# A nanobody against an Ensifer tetratricopeptide repeat protein

The starting design is a 114-residue nanobody that sits on a mostly helical surface of a tetratricopeptide repeat protein from Ensifer. All structures and binding effects described here come from computation, not measurement.

Target sequence: MRQVLEKLLQDGKDDALLRFTLGSICLQEADFDTALAHVERAIAFDPDYSAAWKLRGAILLKLGRHQEAIQVWREGRTVAERKGDLQAAKEIGVFLKRLERQCLAANGNE

Starting nanobody: QVQLVESGGGLVQVGGSLRLSCVVSGSVSSDAEMGWYRQAPGKRREMVADILLVEFTSYAGSVKGRFTISRDNAKKTSYLQMNNVKPEDTGVYYCRLSDLRDYWGQGTQVTVSS

Residues are numbered sequentially along each chain, not by an antibody scheme. The binder's CDR2 lays Leu52, Leu53 and Phe56 against hydrophobic target residues, with acidic side chains meeting target Lys54 and Lys62. CDR1 and CDR3 reach the helix carrying target Arg98, and framework Lys64 pairs with target Glu29. Each mutant is made from the best design so far and compared with it.

## The CDR2 face

What happens with the edit Leu52 to Trp, where the leucine rests against target Ala58, Leu61 and Lys62? The mutant is predicted to bind far more weakly than the starting design. It finds no reliable placement, perhaps because the indole ring is too bulky.

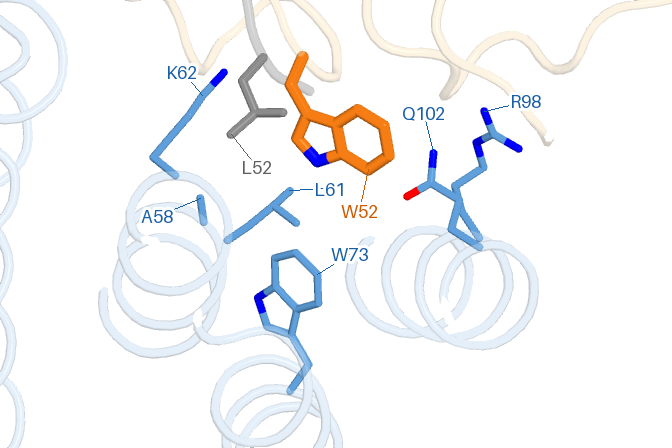
Leu52 to Trp, with the old side chain gray, the new one orange and target residues, including Ala58, Leu61 and Lys62, blue. Throughout, dashed lines are the polar contacts of just the one model drawn; the text follows the consensus of the predictions, so the two can differ.

Binder Ser58 hydrogen-bonds to the backbone of target Leu27, so what does Ser58 to Asn do? Predicted binding is much weaker, and the complex is uncertain. Asparagine may be too long to make the same bond.

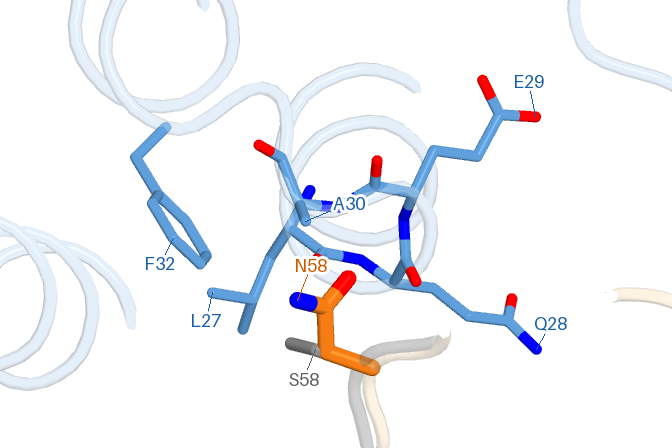
Ser58 to Asn, laid onto the earlier pose near target Leu27, Gln28 and Phe32.

How does Tyr59 to Asp fare, at a residue whose backbone hydrogen-bonds to that of target Gln28? It is predicted to bind far more weakly. No dependable structure emerges, though repulsion from nearby target Glu29 is a possible cause.

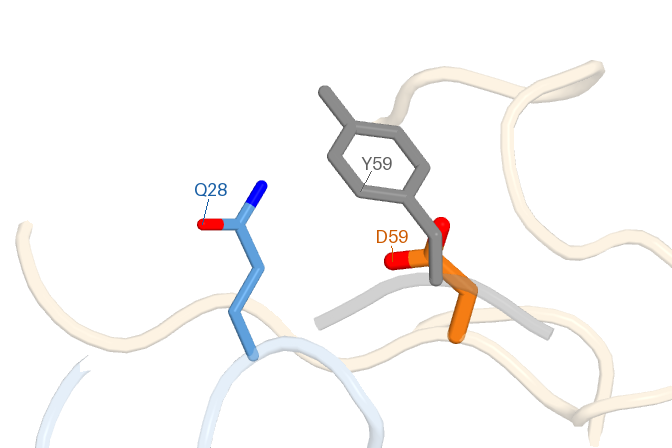
Tyr59 to Asp beside target Gln28.

What about Ser58 to Tyr, replacing the side chain that bonds to target Leu27? This mutant is expected to bind much more weakly, with no clear docking position. Tyrosine keeps a hydroxyl, but its ring probably holds it too far out.

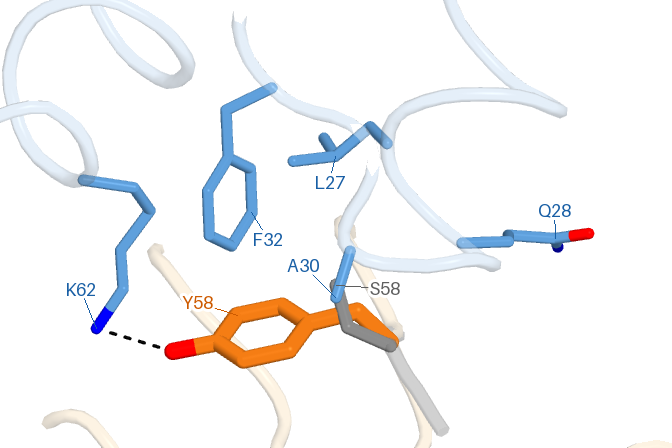
Ser58 to Tyr with target Leu27, Phe32 and Lys62.

Binder Asp50 forms a salt bridge with target Lys62; what follows from Asp50 to Gln? Modelled binding weakens sharply, and the pose is unresolved. The lost charge, the added length or both could be responsible.

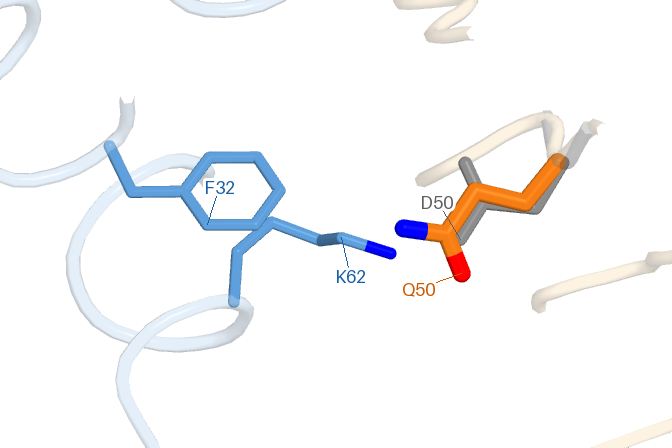
Asp50 to Gln, overlaid on the earlier pose with target Phe32 and Lys62.

What comes of Phe56 to Met, where the ring lies against target Leu27, Lys54, Leu55 and Ala58? The mutant is predicted to bind far more weakly and has no settled position. A flexible chain probably cannot replace the broad aromatic surface.

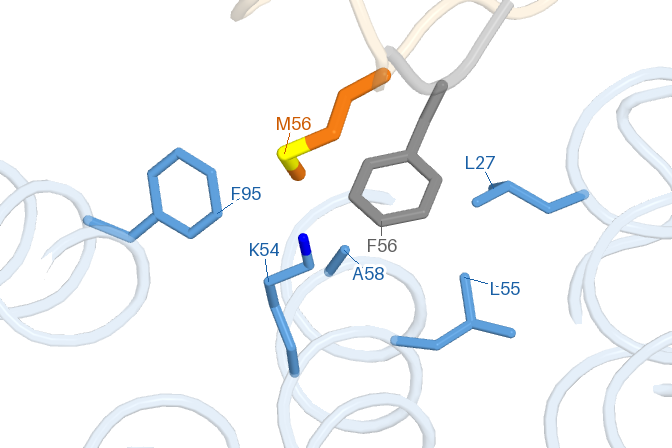
Phe56 to Met among target Leu27, Lys54, Leu55 and Ala58.

How does Ser58 to Asp do at the contact with target Leu27? The prediction is much weaker binding, without a trustworthy complex. Aspartate is larger and lacks serine's hydrogen-bond donor, which likely suits this spot poorly.

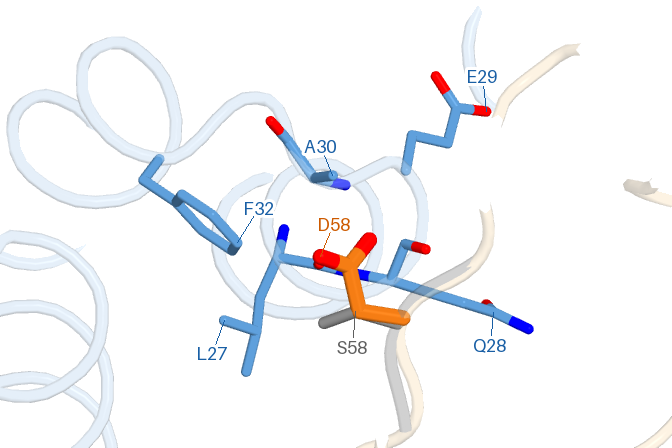
Ser58 to Asp, placed on the earlier pose near target Leu27, Glu29 and Phe32.

And Asp50 to Glu, which lengthens the acid paired with target Lys62? It is predicted to bind far more weakly and cannot be placed reliably. Charge alone seems insufficient: both glutamate and glutamine may be too long here.

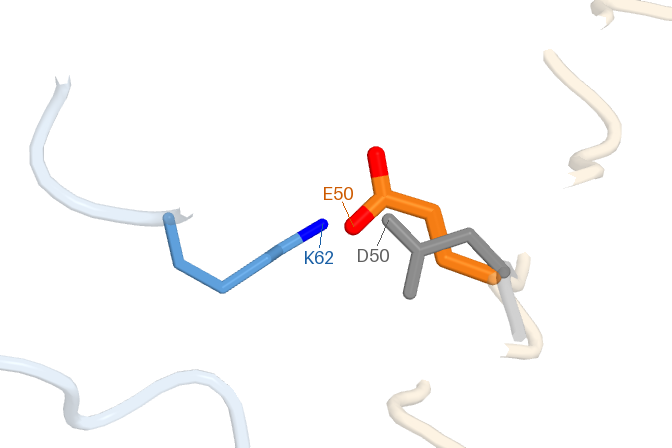
Asp50 to Glu, laid onto the earlier pose beside target Lys62.

What does Tyr59 to Ser do where the backbone meets target Gln28? Predicted binding is about the same, so the start remains the best design so far. The backbone bond survives, suggesting that the ring is dispensable and that aspartate brings a problem of its own.

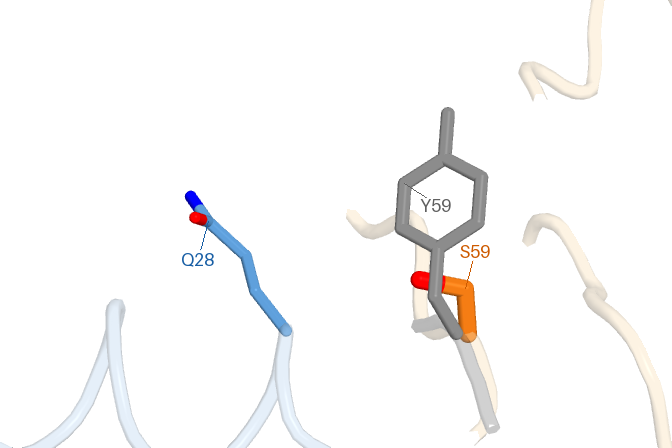
Tyr59 to Ser beside target Gln28.

Binder Thr57 only brushes target Leu27 and Gln28; what happens with Thr57 to Ile? The mutant is predicted to bind more tightly and becomes the best design so far. Isoleucine makes equally little contact, but binder Ser58 and the Phe56 backbone gain hydrogen bonds to target Lys62. The benefit may be indirect, through loop shape, and those bonds need not be its cause.

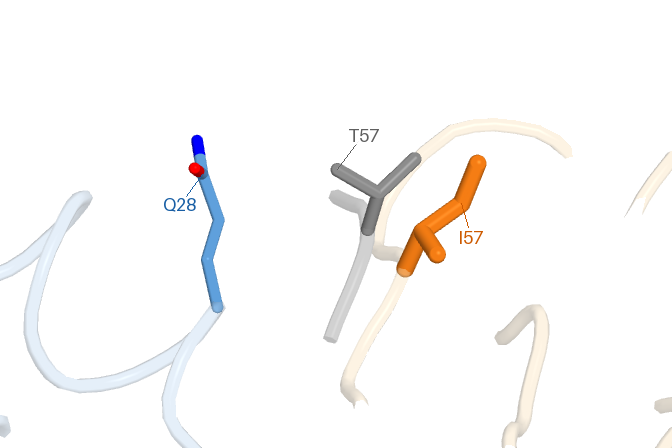
Thr57 to Ile near target Gln28.

With Ile57 in place, how does Leu52 to Trp fare at the contact with target Ala58, Leu61 and Lys62? It is predicted to bind more weakly. The nanobody shifts, and the tryptophan meets target Leu61, Trp73, Phe95, Arg98 and Leu99 and hydrogen-bonds to Gln102. Among other changes, binder Leu53 leaves target Trp73, and binder Glu55 and Phe56 leave target Lys54. Accommodating the ring apparently costs more than it gains.

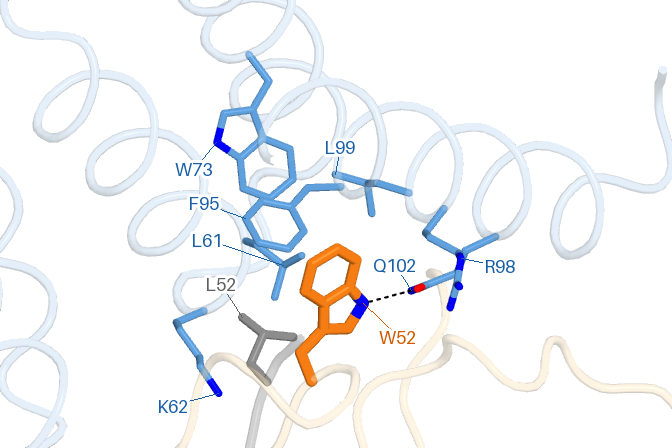
Leu52 to Trp with target Leu61, Trp73, Phe95, Arg98 and Gln102.

Binder Ser58 now bonds to target Leu27 and Lys62 and touches Phe32, so what does Ser58 to Val do? Computed binding is far weaker, with no credible pose. Valine lacks the hydroxyl, and its branch may crowd the site.

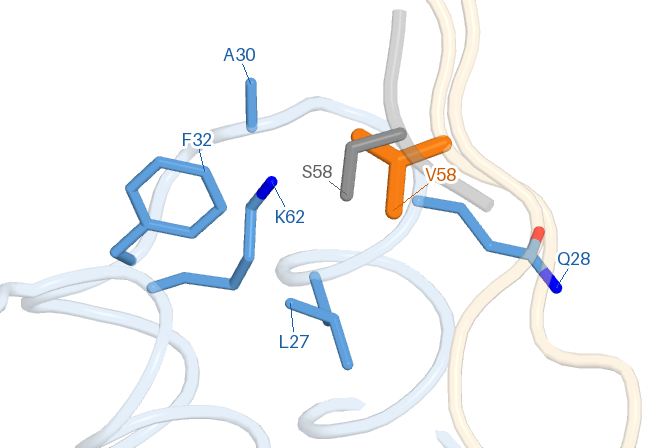
Ser58 to Val with target Leu27, Phe32 and Lys62.

What about Ile57 to Tyr, where the isoleucine grazes target Leu27 and Gln28? Predicted binding hardly changes, and Ile57 stays. Tyrosine is just as peripheral. Binder Glu33 gains a salt bridge to target Lys62 while binder Phe56 and Ser58 lose their hydrogen bonds to it, so those bonds seem replaceable.

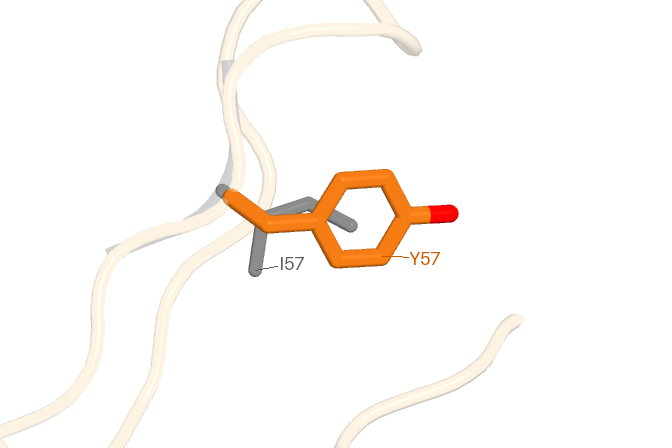
Ile57 to Tyr, with no target residue close enough to draw.

## CDR1 and the neighboring hydrophobic patch

Binder Asp31 lies against target Arg98 and forms a salt bridge with it; what follows from Asp31 to Gly? The mutant is predicted to bind more weakly. Glycine scarcely reaches the arginine, and binder Leu53 loses target Trp73. Either loss, or a looser loop, could explain it.

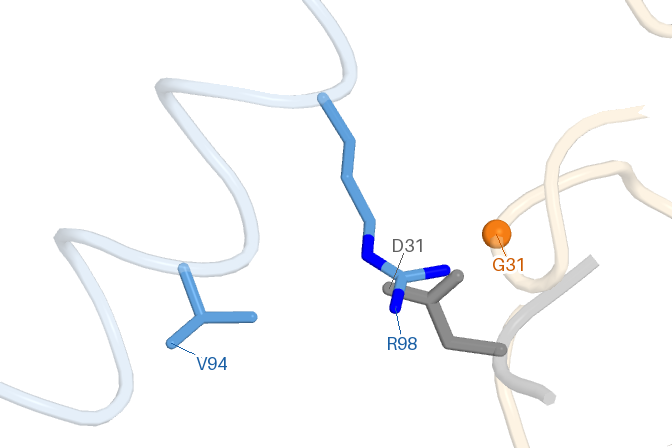
Asp31 to Gly near target Val94 and Arg98.

What if Leu52 to Asp puts a charge where the leucine meets target Ala58, Leu61 and Lys62? Predicted binding weakens greatly. The aspartate forms a salt bridge with Lys62, but binder Leu53 moves from target Trp73 and Phe95 to Leu61 and Arg98, and binder Glu55 loses target Lys54. An ion pair seems a poor substitute for leucine's hydrophobic fit.

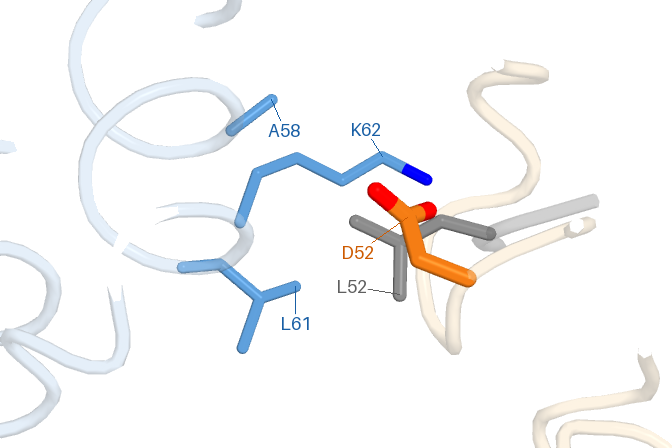
Leu52 to Asp with target Ala58, Leu61 and Lys62.

How does Met34 to Val fare, at a binder residue with no lasting target contact? It is predicted to bind more tightly, and the edit is kept alongside Ile57. Valine also has no steady partner on the target, so contacts do not explain the gain.

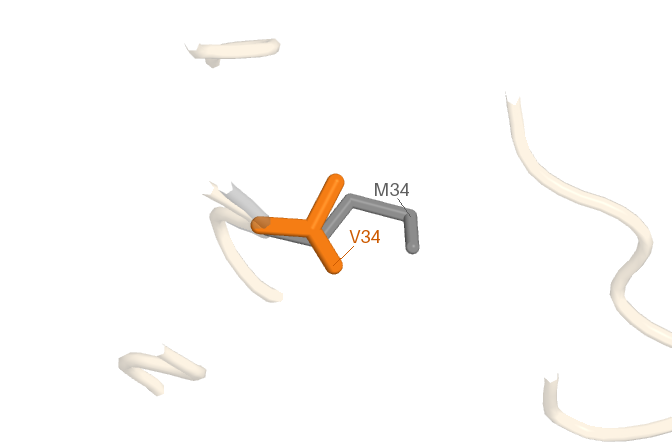
Met34 to Val, with no target residue near enough to show.

What does Glu33 to Asp do, shortening a binder acid that does not consistently touch the target? Modelled binding tightens, making this the best design so far. Asp33 takes over the salt bridge to target Arg98 from binder Asp31. Binder Leu53 adds contacts with target Leu61 and Arg98, while binder Leu52 leaves target Ala58. The shorter acid probably positions its charge better.

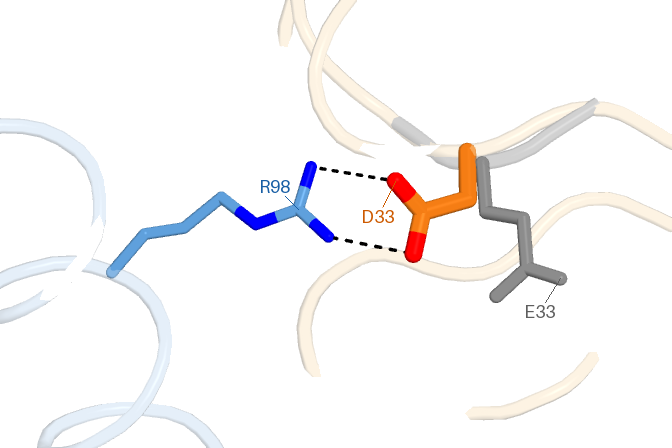
Glu33 to Asp beside target Arg98.

## CDR3 and the CDR2 edge

Binder Arg101 makes no persistent target contact; what comes of Arg101 to Gly? The mutant is predicted to bind about as tightly, and the edit is not kept. Glycine has no steady partner either. Binder Ser98 gains a hydrogen bond to target Gln102 while binder Leu53 loses target Arg98, changes that may offset each other.

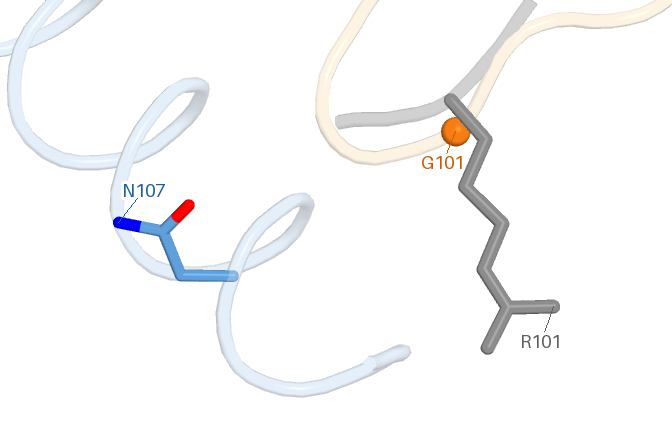
Binder Arg101 to Gly near target Asn107.

What happens with Ser58 to Phe, where the serine meets target Leu27, Phe32 and Lys62? It is predicted to bind far more weakly, and its placement is uncertain. Like the other replacements here, it suggests a need for both small size and a hydroxyl.

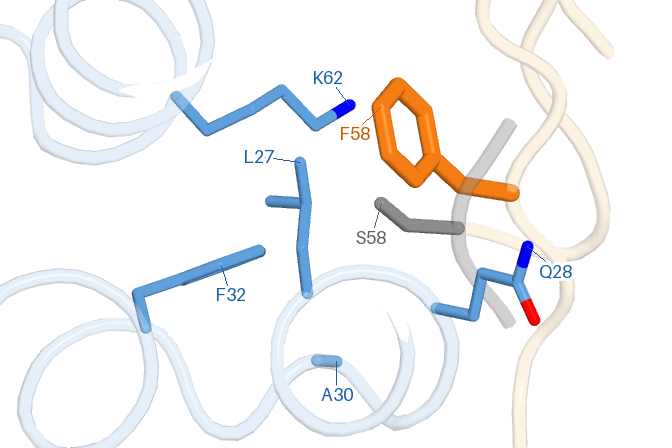
Ser58 to Phe with target Leu27, Phe32 and Lys62.

## The whole interface

The best design overall carries Thr57 to Ile, Met34 to Val and Glu33 to Asp. It is predicted to bind far more tightly than the start, with a confidently modelled interface.

Final nanobody: QVQLVESGGGLVQVGGSLRLSCVVSGSVSSDADVGWYRQAPGKRREMVADILLVEFISYAGSVKGRFTISRDNAKKTSYLQMNNVKPEDTGVYYCRLSDLRDYWGQGTQVTVSS

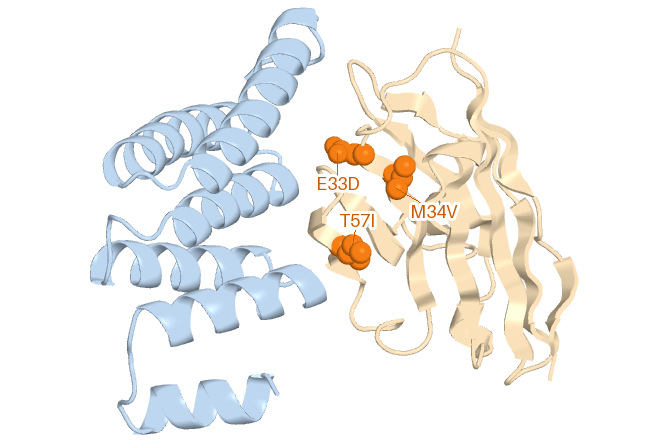
The final complex, with the target pale blue, the binder pale orange and side chains that differ from the start as orange spheres.

The predictions favor a closely fitted hydrophobic center: binder Leu52 against target Leu61 and Lys62, Leu53 against target Trp73 and Phe95, and aromatic Phe56 against target Leu27 and Ala58. Around it, they favor short acids at binder positions 33 and 50, facing target Arg98 and Lys62, aspartate over glycine at 31, and serine at 58. Binder Glu55 and Lys64 add salt bridges and Leu100 adds packing, though these, like Leu53, are never varied.

Away from the main contacts, the predictions favor valine at binder position 34 and isoleucine or tyrosine at 57. They argue against extra bulk or an acid at 52, longer side chains at 50, methionine at 56, side chains larger than serine at 58, and aspartate at 59.